# Mutating a minibinder against deoxyuridine 5'-triphosphate nucleotidohydrolase

Target sequence: MEIKIKTAPGAQMPQYSTAESAGADVHAYLDKPMVCPAGGWIAVPTGVFLEIPAGYEVQVRPRSGLALRHGITVLNAPGTIDSDYRGELKIVLINHSKQDYTITHGDRIAQLVAARVEKIQFTPTEQIGSSPRGEGGFGSTGK

Starting binder sequence: RSISREEFRKRFAELQEYEEKYGDSERYKKLLEEYEGRAPLDYNEIARAMEELLEIFREEAAQ

Here is the predicted structure of the unmutated complex.
């Protein structure tokens, strides 16, 4: 699939690290270093703007090395970029460690993964059909 | 099931403590590099990876 992209002057284009990578690296776009305080979070600008086609989203995922070596992840729920968003992509990094972590311009801070999104059309009804699982909810074996 | 932020932070703190003592372990370094080369992990998969690294450290600390 194709996503149109605009970059600010001096911003780096997202890129896959290998041909088999499922996510493209995105980089910090900073005039000066930014500190992610211990236990805290920051929003890191990327200088990247996406035109995501309708029916798709872009997910923001942590870099494994930042997470495993430094305790830096992406704040999970806000990591989805909707197809109608045109603003600068900012990456919210959360620091799970007891040490401040410094982000500098050009650092790889997250990965972008494109995904298809299905819109639900809710159809009102008086009756819901039966199933083997019934009303068991999540975690039921159903067998 | 999602790991809580508190549990994630406890697990990472334990990992850092072991890394200070046993971070030269070839088993640890090899598995860490393998994870860095994999497809993007989500939050829960990262927490699982931390537990695997901790198990290596616990085995080495028991020797």
């Amino acid at each position: 699939m194709e996503i149109k992209i605009k970059t600010a002057p001096g911003a780096q284009m997202p890129q896959y690290s290998t041909a088999e990578s499922a996510g493209a690296d995105v980089h910090a776009y900073l005039d000066k270093p930014m500190v992610c305080p211990a236990g805290g979070w920051i929003a890191v600008p990327t200088g990247v703007f996406l035109e995501i086609p309708a029916g798709y989203e872009v997910q923001v995922r942590p870099r494994s090395g930042l997470a495993l070596r430094h305790g830096i992840t992406v704040l999970n729920a806000p990591g989805t970029i909707d197809s109608d968003y045109r603003g600068e992509l900012k990456i919210v990094l959360i620091n799970h460690s007891k040490q401040d972590y410094t982000i500098t311009h050009g650092d790889r801070i997250a990965q972008l993964v494109a995904a298809r999104v299905e819109k639900i059309q809710f159809t009102p009804t008086e009756q819901i059909g039966s199933s083997p699982r019934g009303e068991g909810g999540f975690g039921s074996t159903g067998k | 099931r999602s790991i809580s932020r508190e549990e994630f932070r406890k697990r990472f703190a334990e990992l850092q403590e072991y890394e200070e003592k046993y971070g030269d372990s070839e088993r640890y370094k090899k598995l860490l590099e393998e994870y860095e080369g994999r497809a993007p992990l989500d939050y829960n998969e990262i927490a699982r990876a931390m537990e695997e690294l901790l198990e290596i450290f616990r085995e080495e600390a028991a020797q």

The structures here are computed, not measured, so every effect on binding drawn from them is a prediction.

## Trial 1: phenylalanine 8 to serine, phenylalanine 12 to leucine

The starting sequence is our working design, and both mutations remove rings from its first helix. Phe8 rests against target Thr73 and His96, while Phe12 covers target Arg69, His70, Gly71 and Ser97.

Computed binding falls sharply, and the working design stays. The variant has no reliable placement on the target. Serine and leucine probably cannot fill the space the rings occupy, though their separate costs are unknown.

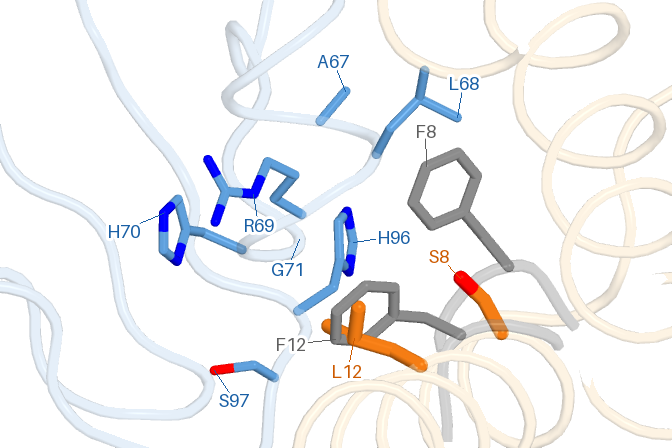
Phenylalanine 8 to serine and phenylalanine 12 to leucine near target Arg69, His70 and His96, with old side chains gray, new ones orange and target residues blue. These views use one predicted model apiece and draw its polar contacts as dashes; only those that persist from model to model count as bonds in the text.

## Trial 2: phenylalanine 8 to histidine, arginine 9 to leucine, isoleucine 46 to phenylalanine

Binder Phe8 shares target His96 with its neighbor Arg9, which hydrogen bonds to that histidine and to the target's Gly39 backbone. In binder helix 3, Ile46 lies against target Pro62 and Ala67.

This variant is expected to be a much weaker binder, and its bound position is uncertain. Leucine cannot reproduce arginine's hydrogen bonds, but a more polar ring at 8 or crowding at 46 could also be responsible.

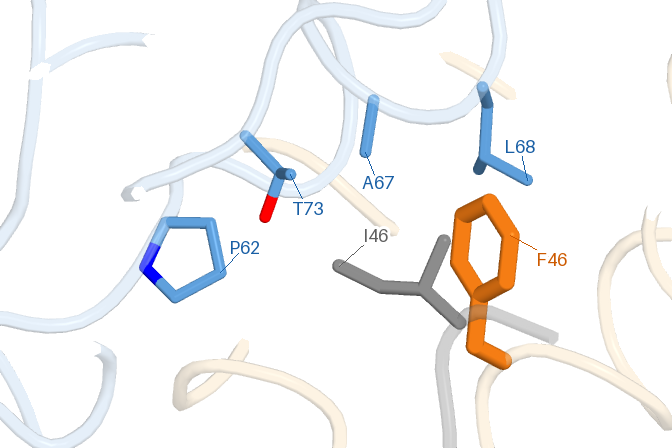
Isoleucine 46 to phenylalanine, with target Pro62, Ala67, Leu68 and Thr73.

## Trial 3: glutamate 36 to glutamine, leucine 41 to tyrosine

Glu36, in binder helix 2, touches target Gly65 and forms a salt bridge with target Arg69. Leu41, in the following loop, only grazes target Arg61, Pro62 and Ser64.

Computed binding goes down. Tyr41 reaches target Pro78, but Gln36 makes little contact, and binder Arg9 loses its hold on target Gly39. Removing the salt bridge may let the binder shift, although the tyrosine could also move it.

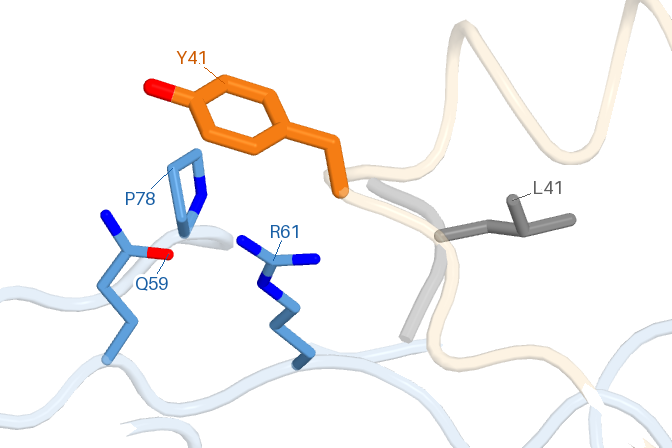
Leucine 41 to tyrosine near target Arg61 and Pro78, with the old binder overlaid on the new pose.

## Trial 4: phenylalanine 12 to asparagine, glutamate 45 to glutamine

Two amides replace binder Phe12, which covers target Arg69 through Gly71, and helix 3's Glu45, which brushes target Arg61.

The result is a large drop in computed binding, with no dependable complex. Since Glu45 makes so little contact, exchanging the broad ring for a small polar group is the likelier cause.

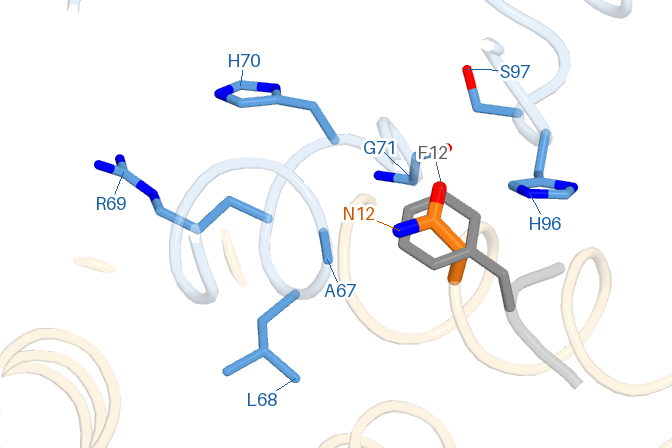
Phenylalanine 12 to asparagine beside target Arg69, His70, Gly71 and Ser97.

## Trial 5: arginine 9 to tyrosine, glutamate 36 to glutamine, glutamate 45 to isoleucine

Each binder helix loses a charge. Arg9 bonds to target Gly39 and His96, Glu36 pairs with target Arg69, and Glu45 skims target Arg61.

A far weaker binder is expected, and no trustworthy docking emerges. Losing polar anchors on two helices together is a plausible explanation.

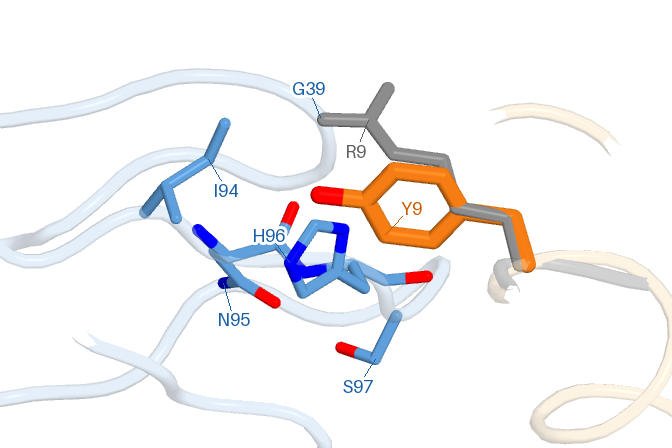
Arginine 9 to tyrosine near target Gly39 and His96, with the variant overlaid on the earlier pose.

## Trial 6: arginine 9 to valine, glutamine 16 to arginine

These mutations move an arginine two turns along binder helix 1. Arg9 bridges target Gly39 and His96, whereas Gln16 sits at the fringe of target Arg69, Ser97 and Gln99.

Computed binding drops steeply, leaving the new contacts uncertain. Valine's short side chain cannot hydrogen bond, and the relocated arginine apparently offers no substitute.

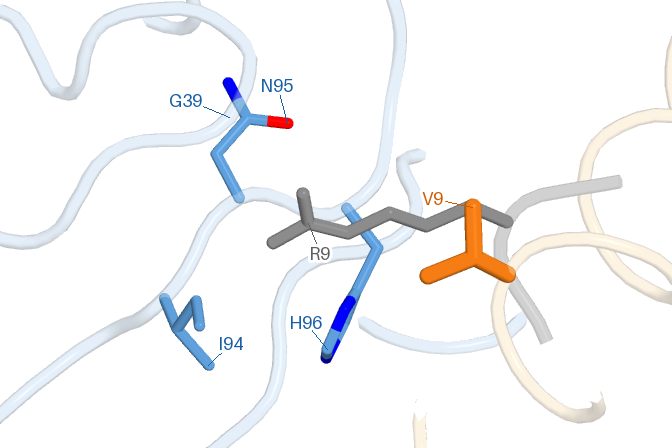
Arginine 9 to valine, with target Gly39, Ile94 and His96.

## Trial 7: proline 40 to alanine, tyrosine 43 to glutamate

In the binder's loop, Pro40 nestles against target Ala22, Gly23, Arg61, Gln111 and Val113. Tyr43, in helix 3, hardly reaches target Thr73 and His96.

Computed binding goes up, and this becomes the working design. Glu43 hydrogen bonds to target Thr73 and His96. Ala40 still touches target Ala22, and its backbone bonds to target Arg61 and Gln111, while the backbones of binder Tyr35 and Arg38 bond to target Ser64. Removing proline may free the loop, and glutamate seems to suit its polar partners; either could supply the gain.

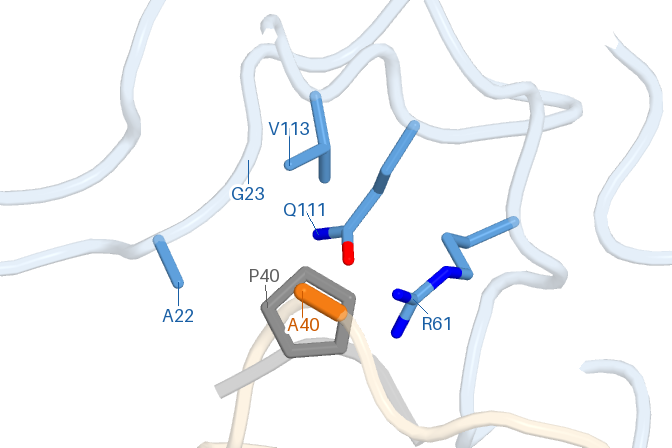
Proline 40 to alanine among target Ala22, Arg61, Gln111 and Val113.

## Trial 8: arginine 5 to glutamate, phenylalanine 8 to alanine

On binder helix 1, Arg5 leans on target Ile94 and His96, and Phe8 on target Thr73 and His96.

With one charge reversed and one ring removed, computed binding is far lower. The binder cannot be placed reliably, perhaps because too little of it now surrounds target His96.

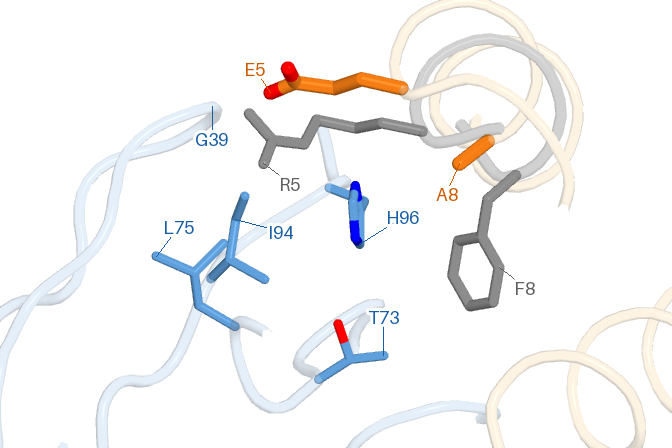
Arginine 5 to glutamate and phenylalanine 8 to alanine near target Thr73, Ile94 and His96.

## Trial 9: leucine 15 to tyrosine, glutamate 36 to serine

Binder Leu15, in helix 1, lightly contacts target Leu68, and Glu36 supplies the salt bridge to target Arg69.

The variant is expected to be a weaker binder. Tyr15 lies against target Leu68 and bonds to its backbone. Ser36 hydrogen bonds to target Arg69, which loses its packing with binder Phe12. Neutral hydrogen bonds may not repay the loss of the charged pair.

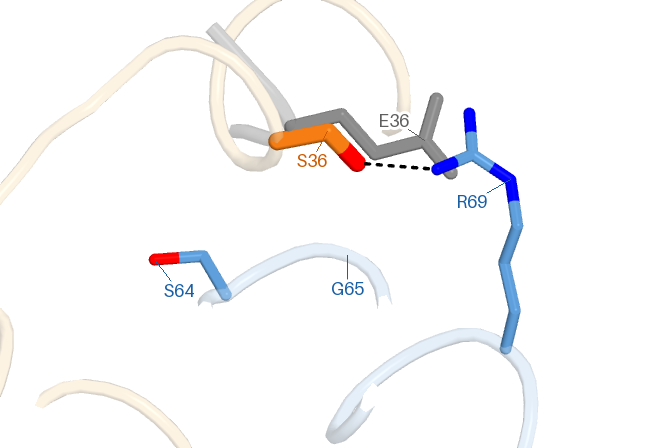
Glutamate 36 to serine, with target Ser64, Gly65 and Arg69.

## Trial 10: arginine 9 to serine, phenylalanine 12 to asparagine

Small polar residues replace binder Arg9, at target Gly39 and His96, and binder Phe12, at target Arg69 through Gly71 and Ser97.

Computed binding goes far down, and no convincing complex forms. The shorter side chains probably cannot span the gap from helix 1 to the target.

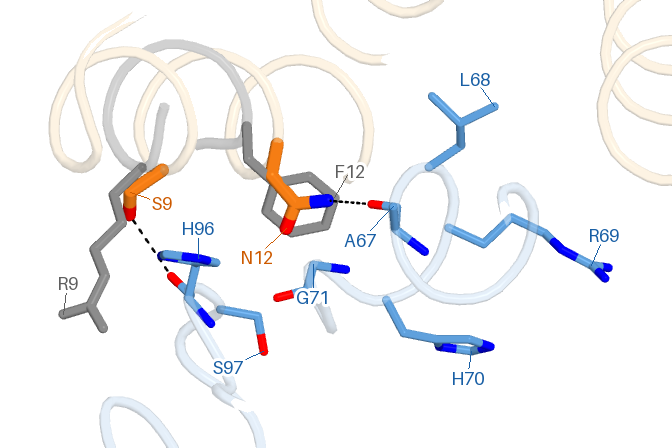
Arginine 9 to serine and phenylalanine 12 to asparagine near target Arg69, Gly71 and His96.

## Trial 11: phenylalanine 12 to leucine, leucine 32 to valine, arginine 38 to lysine

Each mutation preserves hydrophobicity or charge. Binder Phe12 covers target Arg69 through Gly71, helix 2's Leu32 meets target Leu68 and Arg69, and the loop's Arg38 bonds through its backbone to target Ser64.

The prediction is a much weaker binder with no settled position. Smaller side chains at 12 and 32 may leave gaps around target Arg69, suggesting that shape matters as well as hydrophobicity.

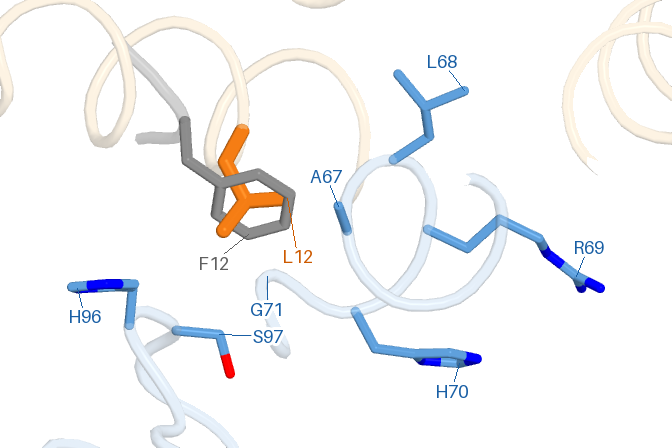
Phenylalanine 12 to leucine beside target Leu68, Arg69, His70 and Gly71.

## Trial 12: arginine 9 to leucine, alanine 40 to histidine

Binder Arg9 holds target Gly39 and His96. Ala40 sits against target Ala22, with backbone bonds to target Arg61 and Gln111.

Computed binding decreases greatly, and the contacts cannot be read with confidence. Losing arginine's hydrogen bonds might suffice, but histidine may also crowd the loop.

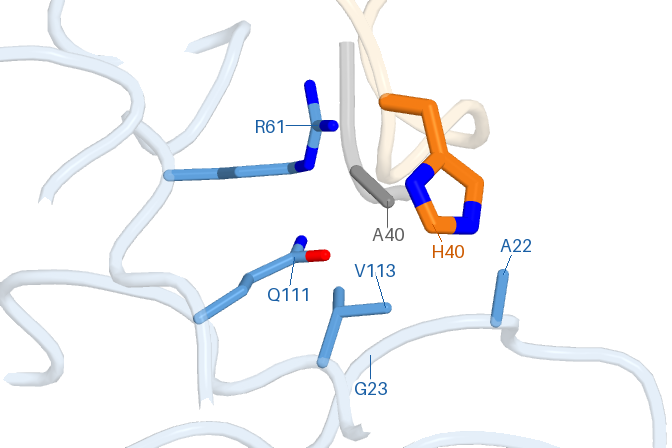
Alanine 40 to histidine among target Ala22, Arg61 and Gln111.

## Trial 13: alanine 40 to leucine, glutamate 43 to arginine

Both positions changed in trial 7 receive larger residues. Binder Ala40 adjoins target Ala22, Arg61 and Gln111, and Glu43 bonds to target Thr73 and His96.

This design is expected to bind much more weakly. Leu40 contacts target Ser64 instead, Arg43 only grazes target His96, and binder Arg9 releases target Gly39. Bulk at 40, the lost hydrogen bond acceptor at 43, or both may displace the binder.

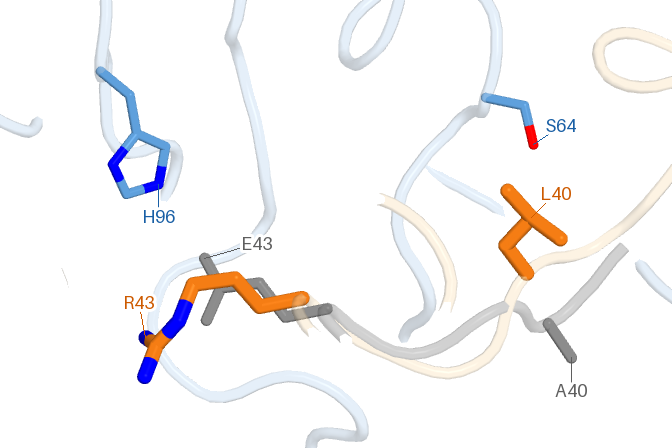
Alanine 40 to leucine and glutamate 43 to arginine near target Ser64 and His96, with the old binder overlaid on the new pose.

## Trial 14: arginine 5 to valine, glutamate 33 to aspartate, aspartate 42 to asparagine

Binder Arg5 lies on target Ile94 and His96. Helix 2's Glu33 has no lasting target contact, and the loop's Asp42 brushes target Arg61.

Computed binding declines, even though Asp33 gains a salt bridge to target Arg69. Asn42 has no persistent partner, and Val5 keeps target His96 but misses Ile94. That shorter reach may outweigh the new bridge.

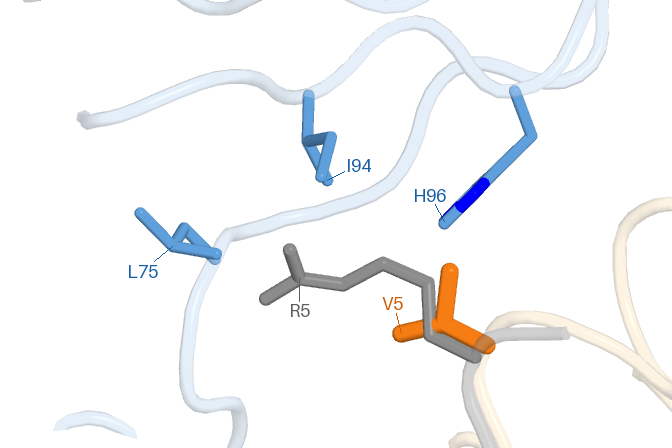
Arginine 5 to valine, with target Leu75, Ile94 and His96.

## Trial 15: arginine 9 to glutamine, glutamate 43 to aspartate

These mutations shorten two binder side chains that hydrogen bond to target His96. Arg9 also bonds to target Gly39, and Glu43 to target Thr73.

A weaker binder is expected. Gln9 still touches target His96 and Asp43 skims target Pro62, Thr73 and Val74, but the hydrogen bonds disappear. Similar chemistry seems insufficient without the length.

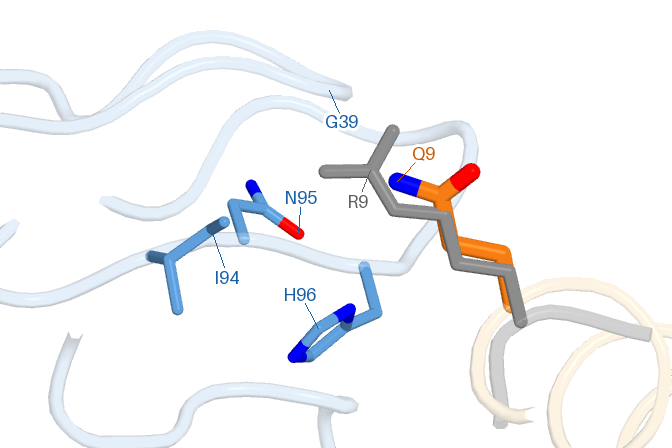
Arginine 9 to glutamine beside target Gly39, Ile94 and His96.

## Trial 16: alanine 39 to aspartate, leucine 41 to glutamate

Two acids enter the binder's loop, where Ala39 touches target Ser21 and Leu41 makes glancing contact with target Arg61, Pro62 and Ser64.

Computed binding rises, and both mutations join the working design. Asp39 hydrogen bonds to target Gln111 and the target's Ala22 backbone, while Glu41 lies along target Arg61 and Pro78. These contacts plausibly outweigh the backbone bonds lost from binder Tyr35 to target Ser64 and from binder Ala40 to target Arg61.

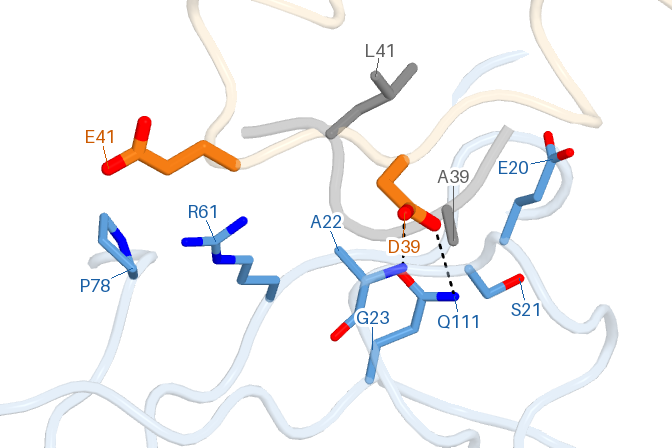
Alanine 39 to aspartate and leucine 41 to glutamate near target Ala22, Arg61, Pro78 and Gln111.

## Trial 17: aspartate 42 to isoleucine, alanine 49 to phenylalanine

Binder Asp42 lies at the edge of target Pro62, Ala77 and Pro78, and helix 3's Ala49 just reaches target Leu68.

Computed binding plunges, with no credible bound arrangement. The light original contacts do not explain this, though there may be too little room for large hydrophobic groups.

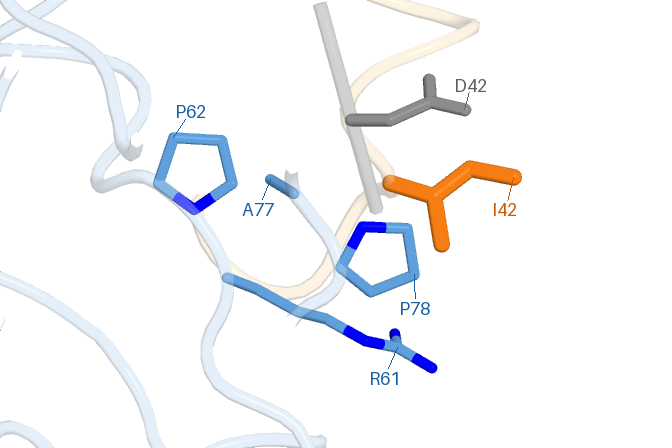
Aspartate 42 to isoleucine near target Pro62, Ala77 and Pro78, with the variant overlaid on the earlier pose.

## Trial 18: aspartate 39 to alanine, glutamate 41 to proline

Binder Asp39 hydrogen bonds to target Ala22 and Gln111, and Glu41 rests on target Arg61 and Pro78.

Computed binding goes down. Both replacements make only faint contact. Alanine's side chain cannot hydrogen bond, and proline is short and restricts the backbone, so either may loosen the loop's hold.

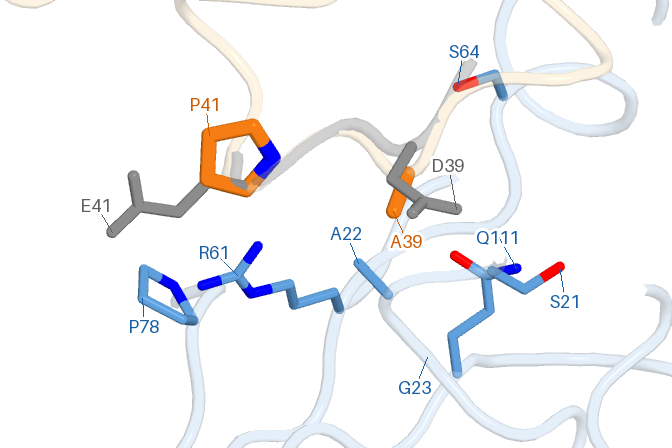
Aspartate 39 to alanine and glutamate 41 to proline near target Ala22, Arg61, Pro78 and Gln111.

## Trial 19: aspartate 39 to serine, glutamate 41 to lysine, aspartate 42 to asparagine

Three acids leave the binder's loop. Asp39 bonds to target Ala22 and Gln111, Glu41 meets target Arg61 and Pro78, and Asp42 skirts target Pro62, Ala77 and Pro78.

The variant is expected to be a stronger binder and becomes the working design. Ser39 hydrogen bonds to target Arg61, and Asn42 remains peripheral. Lys41 lies against that same arginine despite their like charges. The contacts do not fully explain the gain, but with both glutamate and lysine appearing in improved designs, length may matter more than charge at 41.

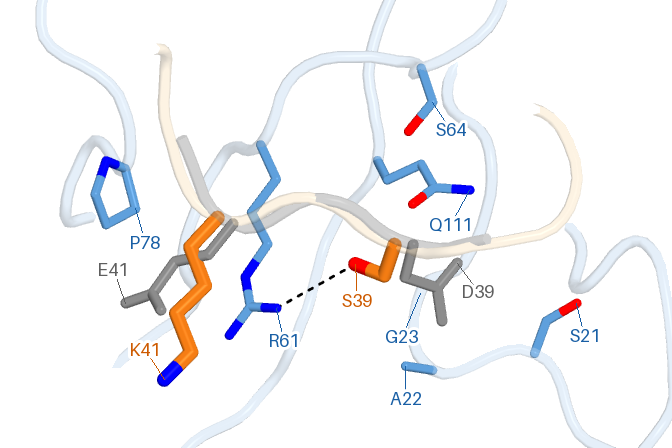
Aspartate 39 to serine and glutamate 41 to lysine near target Ala22, Arg61, Pro78 and Gln111.

## The resulting design

The best design comes from trial 19 and is expected to be a much stronger binder than the start. Its net mutations are alanine 39 to serine, proline 40 to alanine, leucine 41 to lysine, aspartate 42 to asparagine and tyrosine 43 to glutamate.

Final sequence: RSISREEFRKRFAELQEYEEKYGDSERYKKLLEEYEGRSAKNENEIARAMEELLEIFREEAAQ

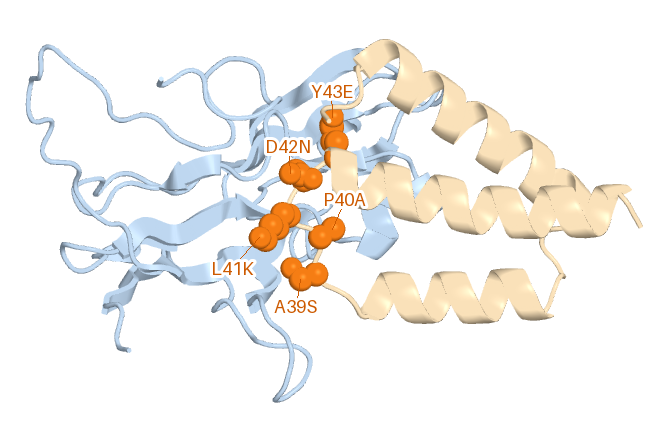
The whole final complex, with the target pale blue, the binder pale orange and side chains that differ from the start as orange spheres.

## What this target wants from a binder

Because every trial combines mutations, preferences at single positions are inferences. On binder helix 1, the predictions favor phenylalanines at 8 and 12, covering target Arg69 through Gly71, Thr73 and His96. They also favor long arginines at 5 and 9, the first reaching target Ile94 and the second hydrogen bonding to target Gly39 and His96.

On the other helices, they favor Glu36 paired with target Arg69, and Glu43 bonded to target Thr73 and His96. Binder Leu32, Tyr35, Ala49 and Leu53 surround target Leu68, with binder Ile46 against target Ser64 and Ala67.

All the predicted gains come from binder positions 39 to 43. The favored loop has a small hydrogen bonding residue at 39, alanine at 40 and a long, flexible side chain at 41 beside target Arg61. The predictions argue against shrinking the helix 1 contact residues, neutralizing 36, shortening or reversing the acid at 43, and adding bulk at 40, 42, 46 or 49.